The surface this nanobody covers is a largely hydrophobic patch of strands and an adjoining loop, with lysines at its edge. It belongs to a T9SS C-terminal target domain-containing protein from Flavobacteriaceae. All structures and binding outcomes described here are computed, and none has been measured.

Target sequence: MKQKYILYILFSLFISVSGIAQEKKNTSTKTDGIEGLQIFPNPVTNGRIYISTDQNSNSREVEIYDMLGKKVYEVTLYGNNKEINISNLNPGIYLIKVKENNTSATRKLVIK

Starting nanobody: EVQLVESGGGLVQPGGSLRLSCVGSGRSLEYSILGWYRQAPGQEPEFLARILFTGITQYADSVKGRFTISRDLAKSTVYLQMDYLKPEDTAVYYCNAYDITEGEHAWGQGTQVTVSS

Co-folded model of the target and the binder:
Amino acid sequence: MKQKYILYILFSLFISVSGIAQEKKNTSTKTDGIEGLQIFPNPVTNGRIYISTDQNSNSREVEIYDMLGKKVYEVTLYGNNKEINISNLNPGIYLIKVKENNTSATRKLVIK
Amino acid sequence: EVQLVESGGGLVQPGGSLRLSCVGSGRSLEYSILGWYRQAPGQEPEFLARILFTGITQYADSVKGRFTISRDLAKSTVYLQMDYLKPEDTAVYYCNAYDITEGEHAWGQGTQVTVSS
């Protein structure tokens, strides 16, 4: 399929306008690869969120993306550490991705 | 990976309307930036509209007021409503999904829109 290469080239040449975002509520909590994943509070107002799962993992990777797709935060949590400090992020709507035991899940995160 | 299939193109008279659909399969579009682009023969691709994962929409000036992007995440579908079509809207229309957390783009193969009397 040679047309795929044309589409890829076209995309790489693009880039004219920037964007802004608004969100639809995501309420799915089951089969996104990490059992028992909870990310709270959400919305967050004091710059601190907690991540818990049902798995007994040595580590979790946490990534946060803004609505334009830029990774704006990254941390690895070890052991029993469940808290991350995101007080440096501006208010807004973000995506948070958690990786654990070769699986991952993504949630909407609202920072106020 | 997500695969996208556009439909709804065709021949329409100037001043007419068309609604394009783009159905995704493979992965949820929930955390994607979804967009429509077009390319006429011999021209560079043109951004038309996008809808961010938050639901906020953006439009190129050339189509603002005439085109409307929307989505139905339960059906994994993004739409482009095109009103008041002009001959200069004649092009192949492509939808795009950018999966933010995977950093991946998917493109459909396109659907032809022809505006002619």

Numbering runs sequentially along each chain and follows no antibody scheme. In the starting model, CDR1 places Y31 against target L95 and T106, and I33 against target L68. In CDR2, F53 lies across target M67, I93, Y94 and L95, with T54 beside it. In CDR3, I100 and T101 meet target Y65 and L95, while E102 forms a salt bridge with target K97. The framework rests against the target's N-terminal segment. Each trial mutates the best design so far, called the parent, and is compared with it.

Trial 1 makes T101R in CDR3, and predicted affinity falls sharply. The parent's threonine sits against target Y65, L95 and K97 and has a backbone hydrogen bond to K97. With arginine, the model cannot place the binder reliably. A long, positive side chain may fit poorly beside that lysine.

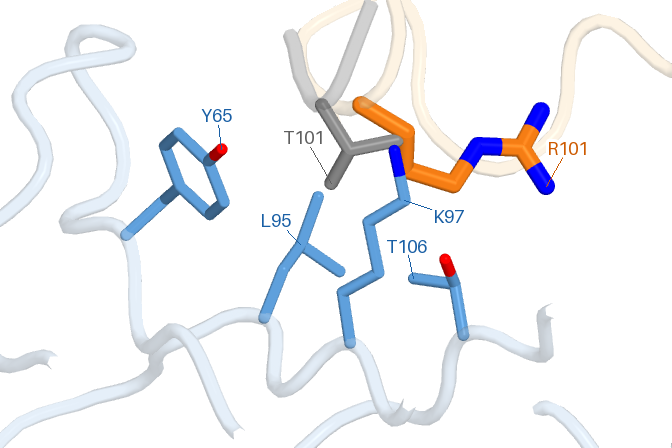
T101R overlaid on the parent's pose near target Y65, L95 and K97, with the old side chain gray, the new one orange and target residues blue. Here and below, any dashes link polar atoms that lie close in one sampled model; the text goes by what most predictions agree on, which may be fewer bonds.

Trial 2, G55L in CDR2, is predicted to be harmless but brings no gain. The glycine only grazes target Q22 and E23, and the leucine finds no lasting partner in a shifted pose. The added hydrophobic surface seems to go unused, and the parent stays.

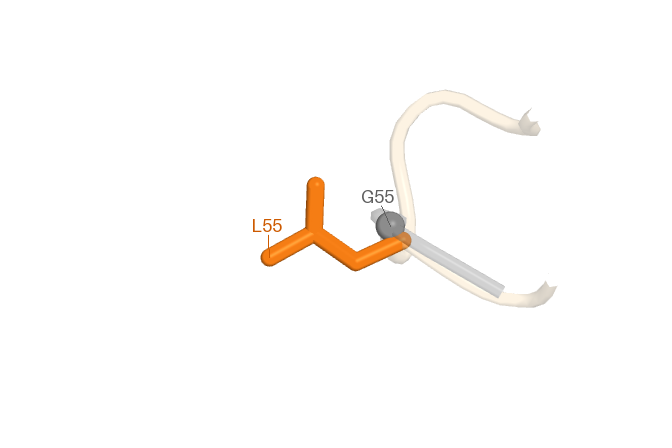
G55L with the parent overlaid on the new pose and no target residue near enough to draw.

Trial 3 introduces R50K in CDR2, leaving predicted affinity about level. The arginine brushes target F14, whereas the lysine makes no consistent contact once the pose shifts. Both are positive and neither appears to contribute much to the interface. The mutation is not kept.

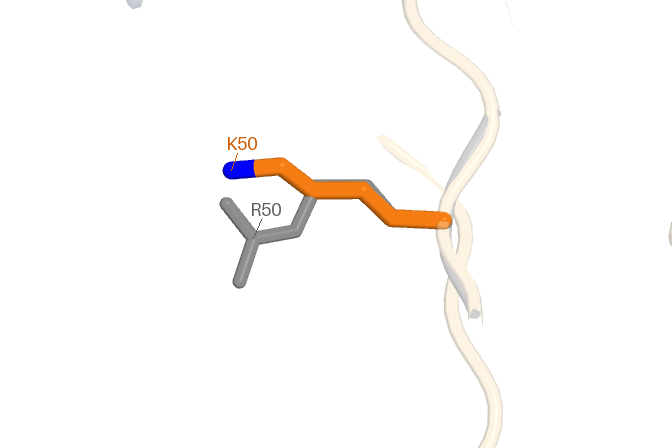
R50K with the parent overlaid on the new pose and no target residue in drawing range.

In trial 4, Y31F in CDR1 increases predicted affinity. The pose adjusts, but the ring lies against target L95 and T106 as before. Only the hydroxyl is removed, so a less polar ring may suit this mostly nonpolar spot. Y31F is carried forward.

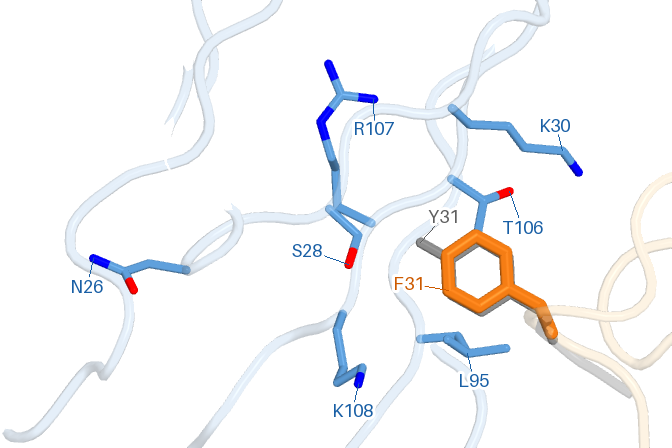
Y31F beside target L95, T106, R107 and K108.

Trial 5 pairs F31W in CDR1 with E102D in CDR3, and the variant is much less likely to bind, by the model. In the parent, F31 contacts target L95 and T106 and E102 pairs with target K97, but the variant has no dependable pose. Tryptophan may be too bulky, or aspartate too short for the salt bridge. The two effects cannot be separated, and both mutations are dropped.

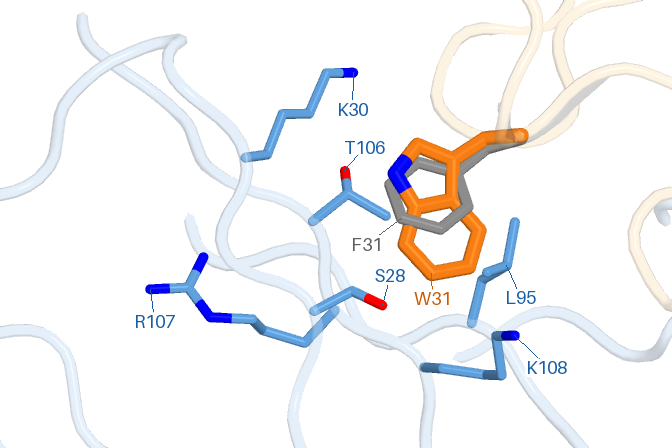
F31W overlaid on the parent's pose near target L95, T106 and K108.

Trial 6 combines T54D in CDR2 with T101V in CDR3 and is predicted to be very harmful. The parent's T54 touches target M67 and I93, and its T101 touches target Y65, L95 and K97. No reliable placement emerges for the variant. A charge against methionine and isoleucine could be costly, though the loss of the hydroxyl at 101 may also matter. The parent stands.

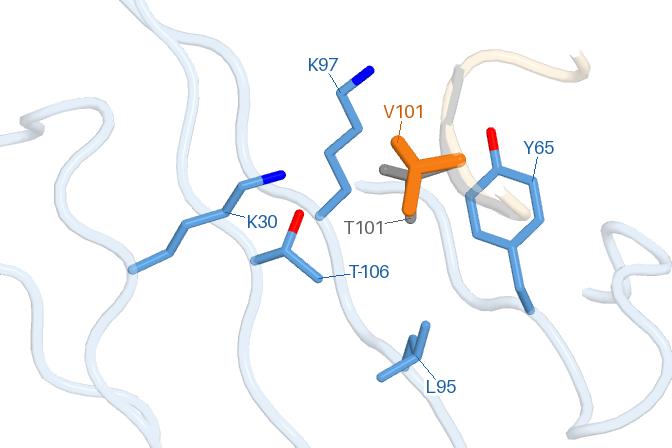
T101V overlaid on the parent's pose near target Y65, L95 and K97.

Trial 7 makes L52F in CDR2, and predicted affinity rises. The leucine contacts target L68, while the phenylalanine, in a shifted pose, meets both M67 and L68. Its broad ring probably covers these hydrophobic loop residues more fully. L52F joins Y31F in the parent.

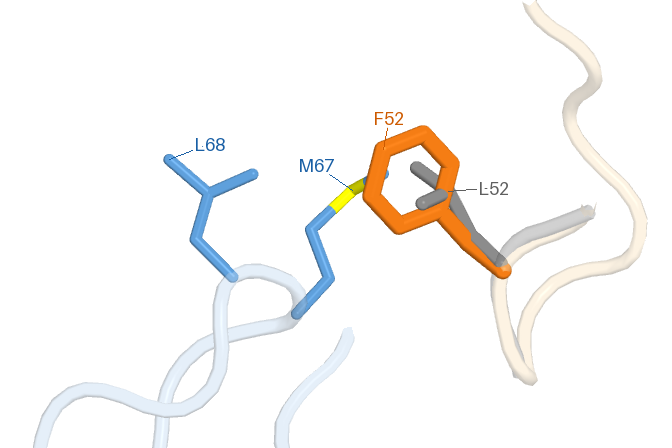
L52F at target M67 and L68, with the parent overlaid on the new pose.

With T54L in CDR2, trial 8 sees predicted affinity decrease steeply. The threonine rests on target M67 and I93, but the leucine variant cannot be positioned with confidence. Since leucine would suit those neighbours chemically, the difficulty may be its size or the missing hydroxyl. T54 is retained.

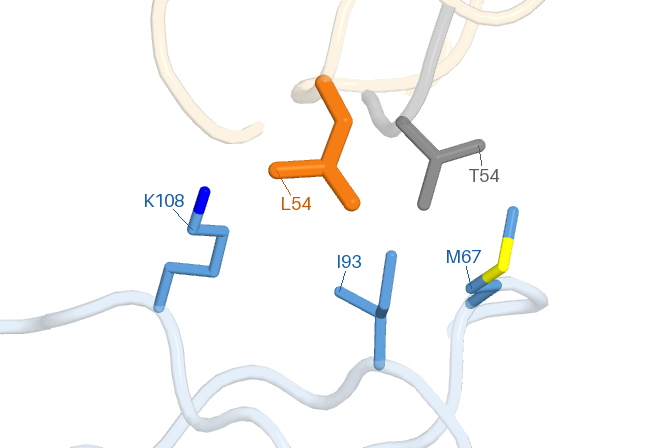
T54L beside target M67, I93 and K108.

Trial 9 brings N96R and T101P into CDR3, making the design much more likely to bind, by the model. Binder N96 has no regular partner, and the arginine only skims target L13. As the pose shifts, proline keeps the contacts with target L95 and K97, including the backbone hydrogen bond to K97, and trades Y65 for T106. Its ring may stiffen the loop in a suitable shape, but neither mutation is tested alone. Both enter the parent.

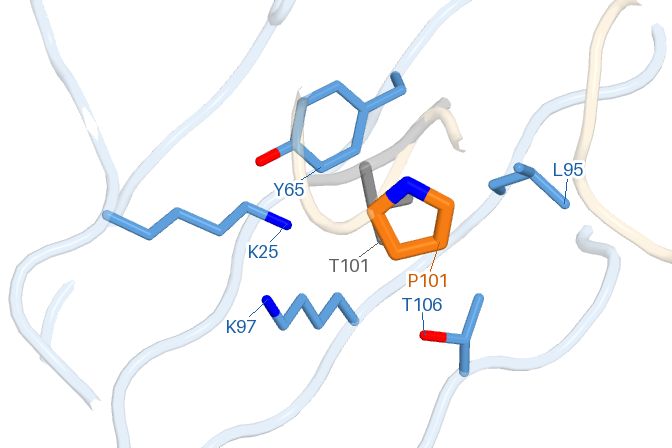
T101P among target Y65, L95, K97 and T106.

Trial 10, F53W in CDR2, is predicted to be strongly harmful. The phenylalanine contacts target M67, I93, Y94, L95 and K108. Tryptophan keeps these partners and adds a hydrogen bond to the M67 backbone, so the contacts alone do not explain the loss. The binder takes a different pose, however, suggesting that the larger ring does not fit the original arrangement. F53 stays.

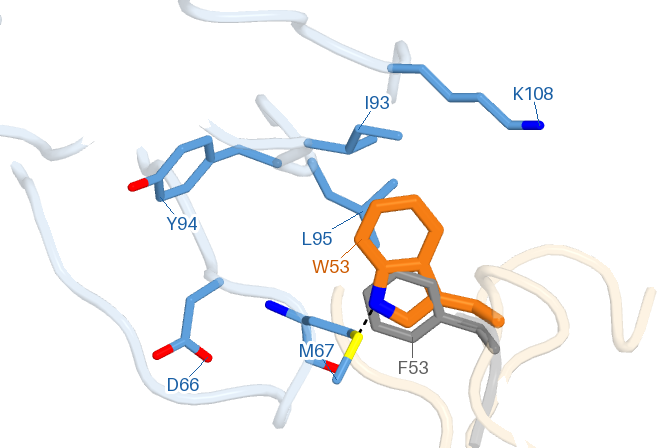
F53W among target M67, I93, Y94, L95 and K108.

Trial 11 couples I33V in CDR1 with the CDR2 reversion F52L, and predicted affinity falls a long way. The isoleucine sits against target L68, whereas valine only grazes M67 and L68 in a shifted pose. Leucine at 52 still reaches both. Shrinking two side chains probably loosens the cover over this target loop, and neither change is kept.

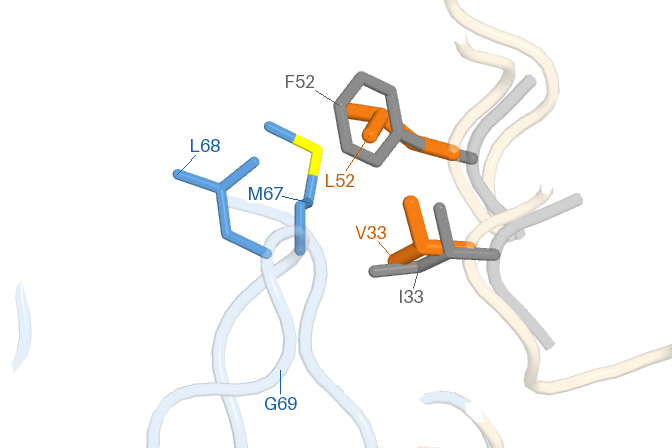
I33V and F52L beside target M67, L68 and G69.

In trial 12, the reversions F31Y and F52L decrease predicted affinity. The pose shifts, and tyrosine keeps target L95 and T106 while adding K108 and a hydrogen bond to the T106 backbone. Leucine retains target M67 and L68. The extra bond may not repay the cost of taking the hydroxyl out of water. Both phenylalanines remain. Trial 11 shares F52L and loses more, which suggests that I33V has a cost of its own.

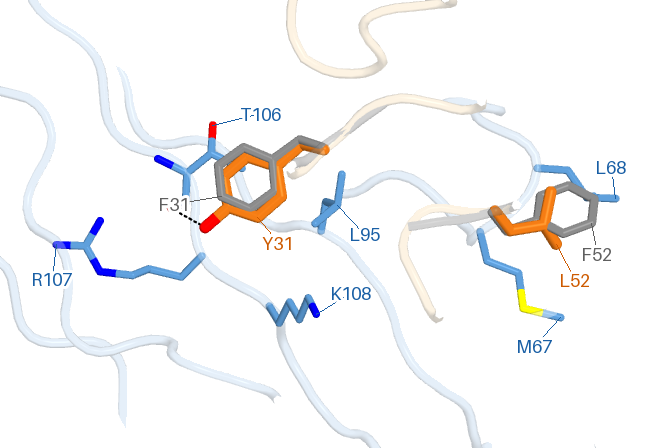
F31Y and F52L near target M67, L68, L95 and T106, with the parent overlaid on the new pose.

Trial 13 makes Y98K and I100V in CDR3, giving a design that is less likely to bind, by the model. Position 98 stays peripheral, with tyrosine brushing target G69 and lysine brushing L68 and G69. Valine keeps the isoleucine's partners, target Y65, G69 and L95. The shifted pose even brings binder F53 against target D66 and gives binder P101 a backbone hydrogen bond to target Y65. These contacts do not account for the decline, and the parent is unchanged.

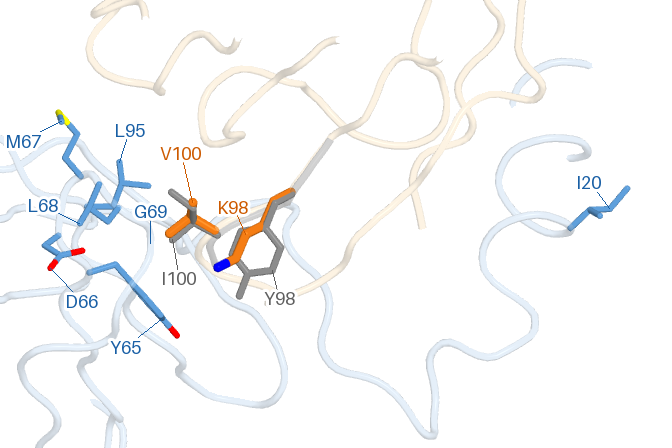
Y98K and I100V near target Y65, L68, G69 and L95.

Trial 14 tests T54W in CDR2, and predicted affinity decreases greatly. Threonine touches target M67 and I93, but tryptophan keeps only M67. The pose moves and binder F52 loses its own contact with target M67, as though the bulky ring were levering CDR2 out of place. The mutation is discarded.

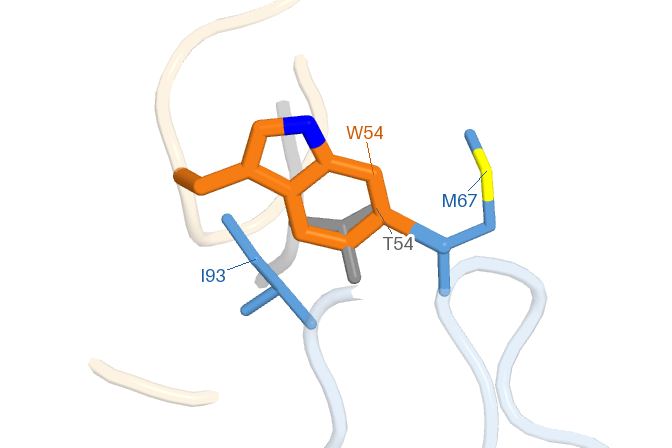
T54W beside target M67 and I93.

Trial 15 joins F31L in CDR1 to Y98Q in CDR3, a pair predicted to be very harmful. In a shifted pose, leucine retains target L95 and T106 and adds K108, while glutamine loses the tyrosine's faint contact with target G69. The loss of either aromatic ring could be responsible, but the contacts give no clear cause. Neither mutation is adopted.

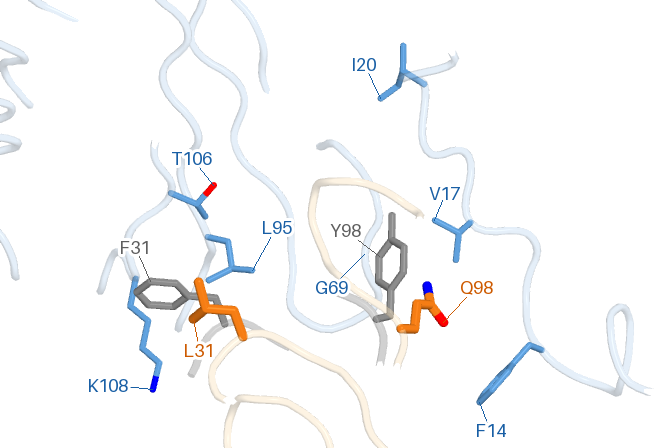
F31L and Y98Q with target G69, L95, T106 and K108.

Trial 16 combines F31L with F53W, and predicted affinity falls steeply. Position 31 still meets target L95 and T106. Tryptophan keeps the partners of F53 and also reaches target I15 and S16, in a different pose. F53W alone already causes a large predicted loss, so this says little about F31L. The parent is kept.

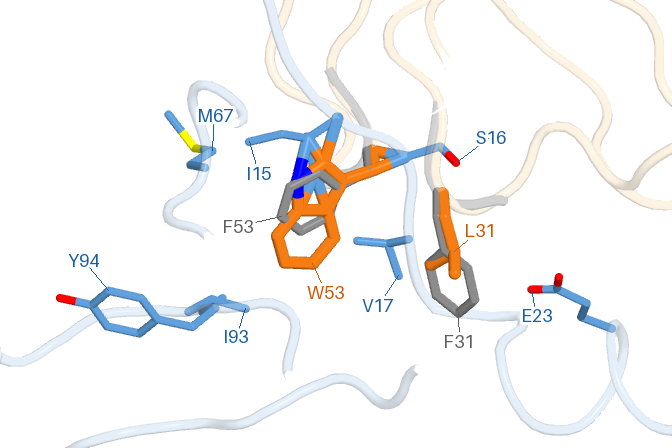
F31L and F53W near target I15, S16, M67 and I93, with the parent overlaid on the new pose.

With I100L and P101D in CDR3, the trial 17 variant is far less likely to bind, by the model. In the parent these positions together cover target Y65, G69, L95, K97 and T106, but the variant settles into no trustworthy pose. Despite the nearby lysine, aspartate may be poorly suited to lying on target L95, and it removes proline's rigidity. Leucine's different branching could contribute too. Both are dropped.

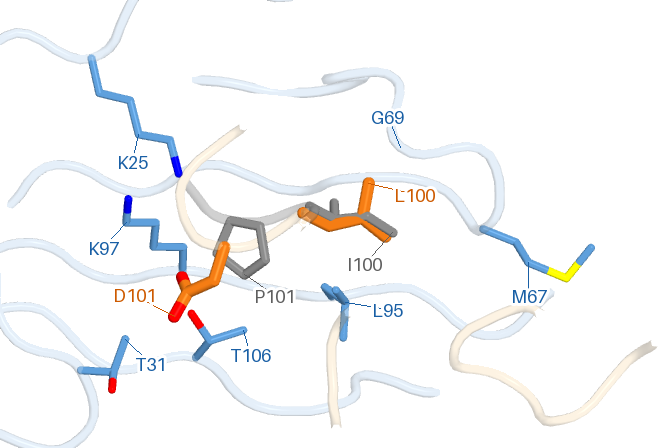
I100L and P101D overlaid on the parent's pose near target G69, L95, K97 and T106.

Trial 18 places I33Q in CDR1 and T54Y in CDR2, with a large decrease in predicted affinity. Isoleucine's packing against target L68 gives way to glancing contacts with M67 and L68. Tyrosine keeps target M67 and I93, but the pose shifts and binder I56 loses M67. Added polarity at 33 and added bulk at 54 may each disturb the fit around this loop. The parent stands.

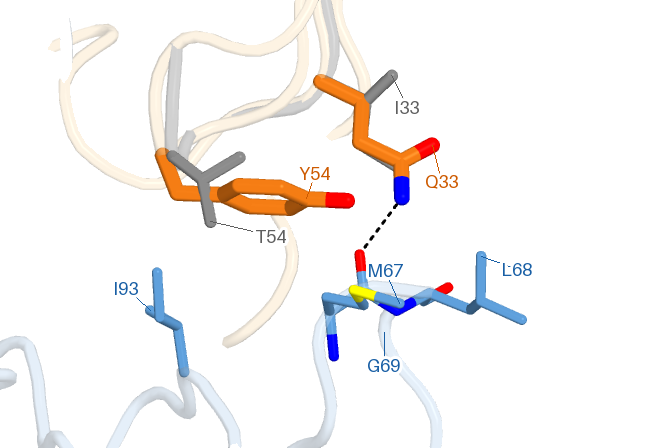
I33Q and T54Y near target M67, L68 and I93, with the parent overlaid on the new pose.

Trial 19, F53L with I56M in CDR2, is predicted to be highly harmful. Of the phenylalanine's broad footprint, leucine keeps only target L95, and methionine loses the isoleucine's contact with target M67. The binder adopts a different pose, plausibly because much of its hydrophobic anchor is gone. Neither mutation is carried forward.

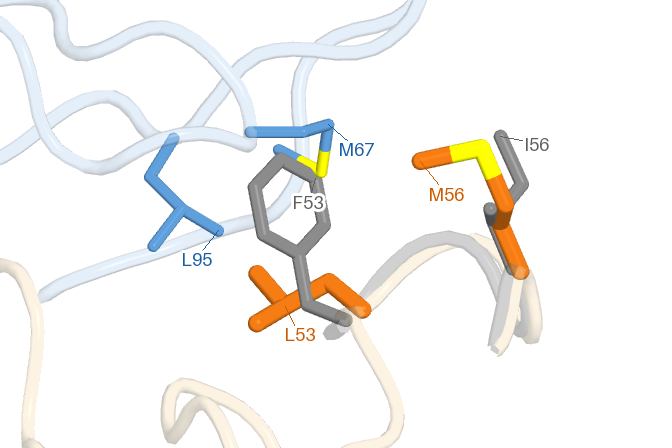
F53L and I56M with target M67 and L95.

The best design overall comes from trial 9 and carries Y31F, L52F, N96R and T101P. Its predicted affinity is far above that of the starting nanobody, and its interface is modelled with confidence.

Final nanobody: EVQLVESGGGLVQPGGSLRLSCVGSGRSLEFSILGWYRQAPGQEPEFLARIFFTGITQYADSVKGRFTISRDLAKSTVYLQMDYLKPEDTAVYYCRAYDIPEGEHAWGQGTQVTVSS

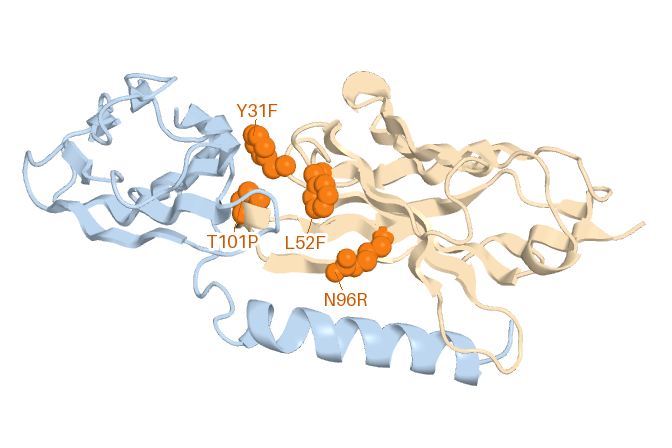
The final complex, with the target pale blue, the binder pale orange and the side chains that differ from the start as orange spheres.

For this target, the predictions favor closely fitted hydrophobic side chains. Binder F53 is central, spanning target M67, I93, Y94, L95 and K108. Phenylalanine is also preferred to tyrosine at 31, over target L95 and T106, and to leucine at 52, over target M67 and L68. Binder I33, I56 and the small T54 complete the cover of that loop. In CDR3, the favored arrangement has I100 on target Y65, G69 and L95, with P101 and E102 engaging target K97 through a backbone hydrogen bond and a salt bridge. The evidence for P101 comes only in combination with R96.

The predictions argue against tryptophan at 53, larger residues at 54 and arginine at 101. With less certainty, because the mutations come in pairs, they also disfavor aspartate at 54 or 101, leucine at 53, and a smaller or polar residue at 33. The changes tried at 50 and 55 make little difference. An extra hydrogen bond does not by itself raise predicted affinity here, and preserving the hydrophobic fit appears to matter more.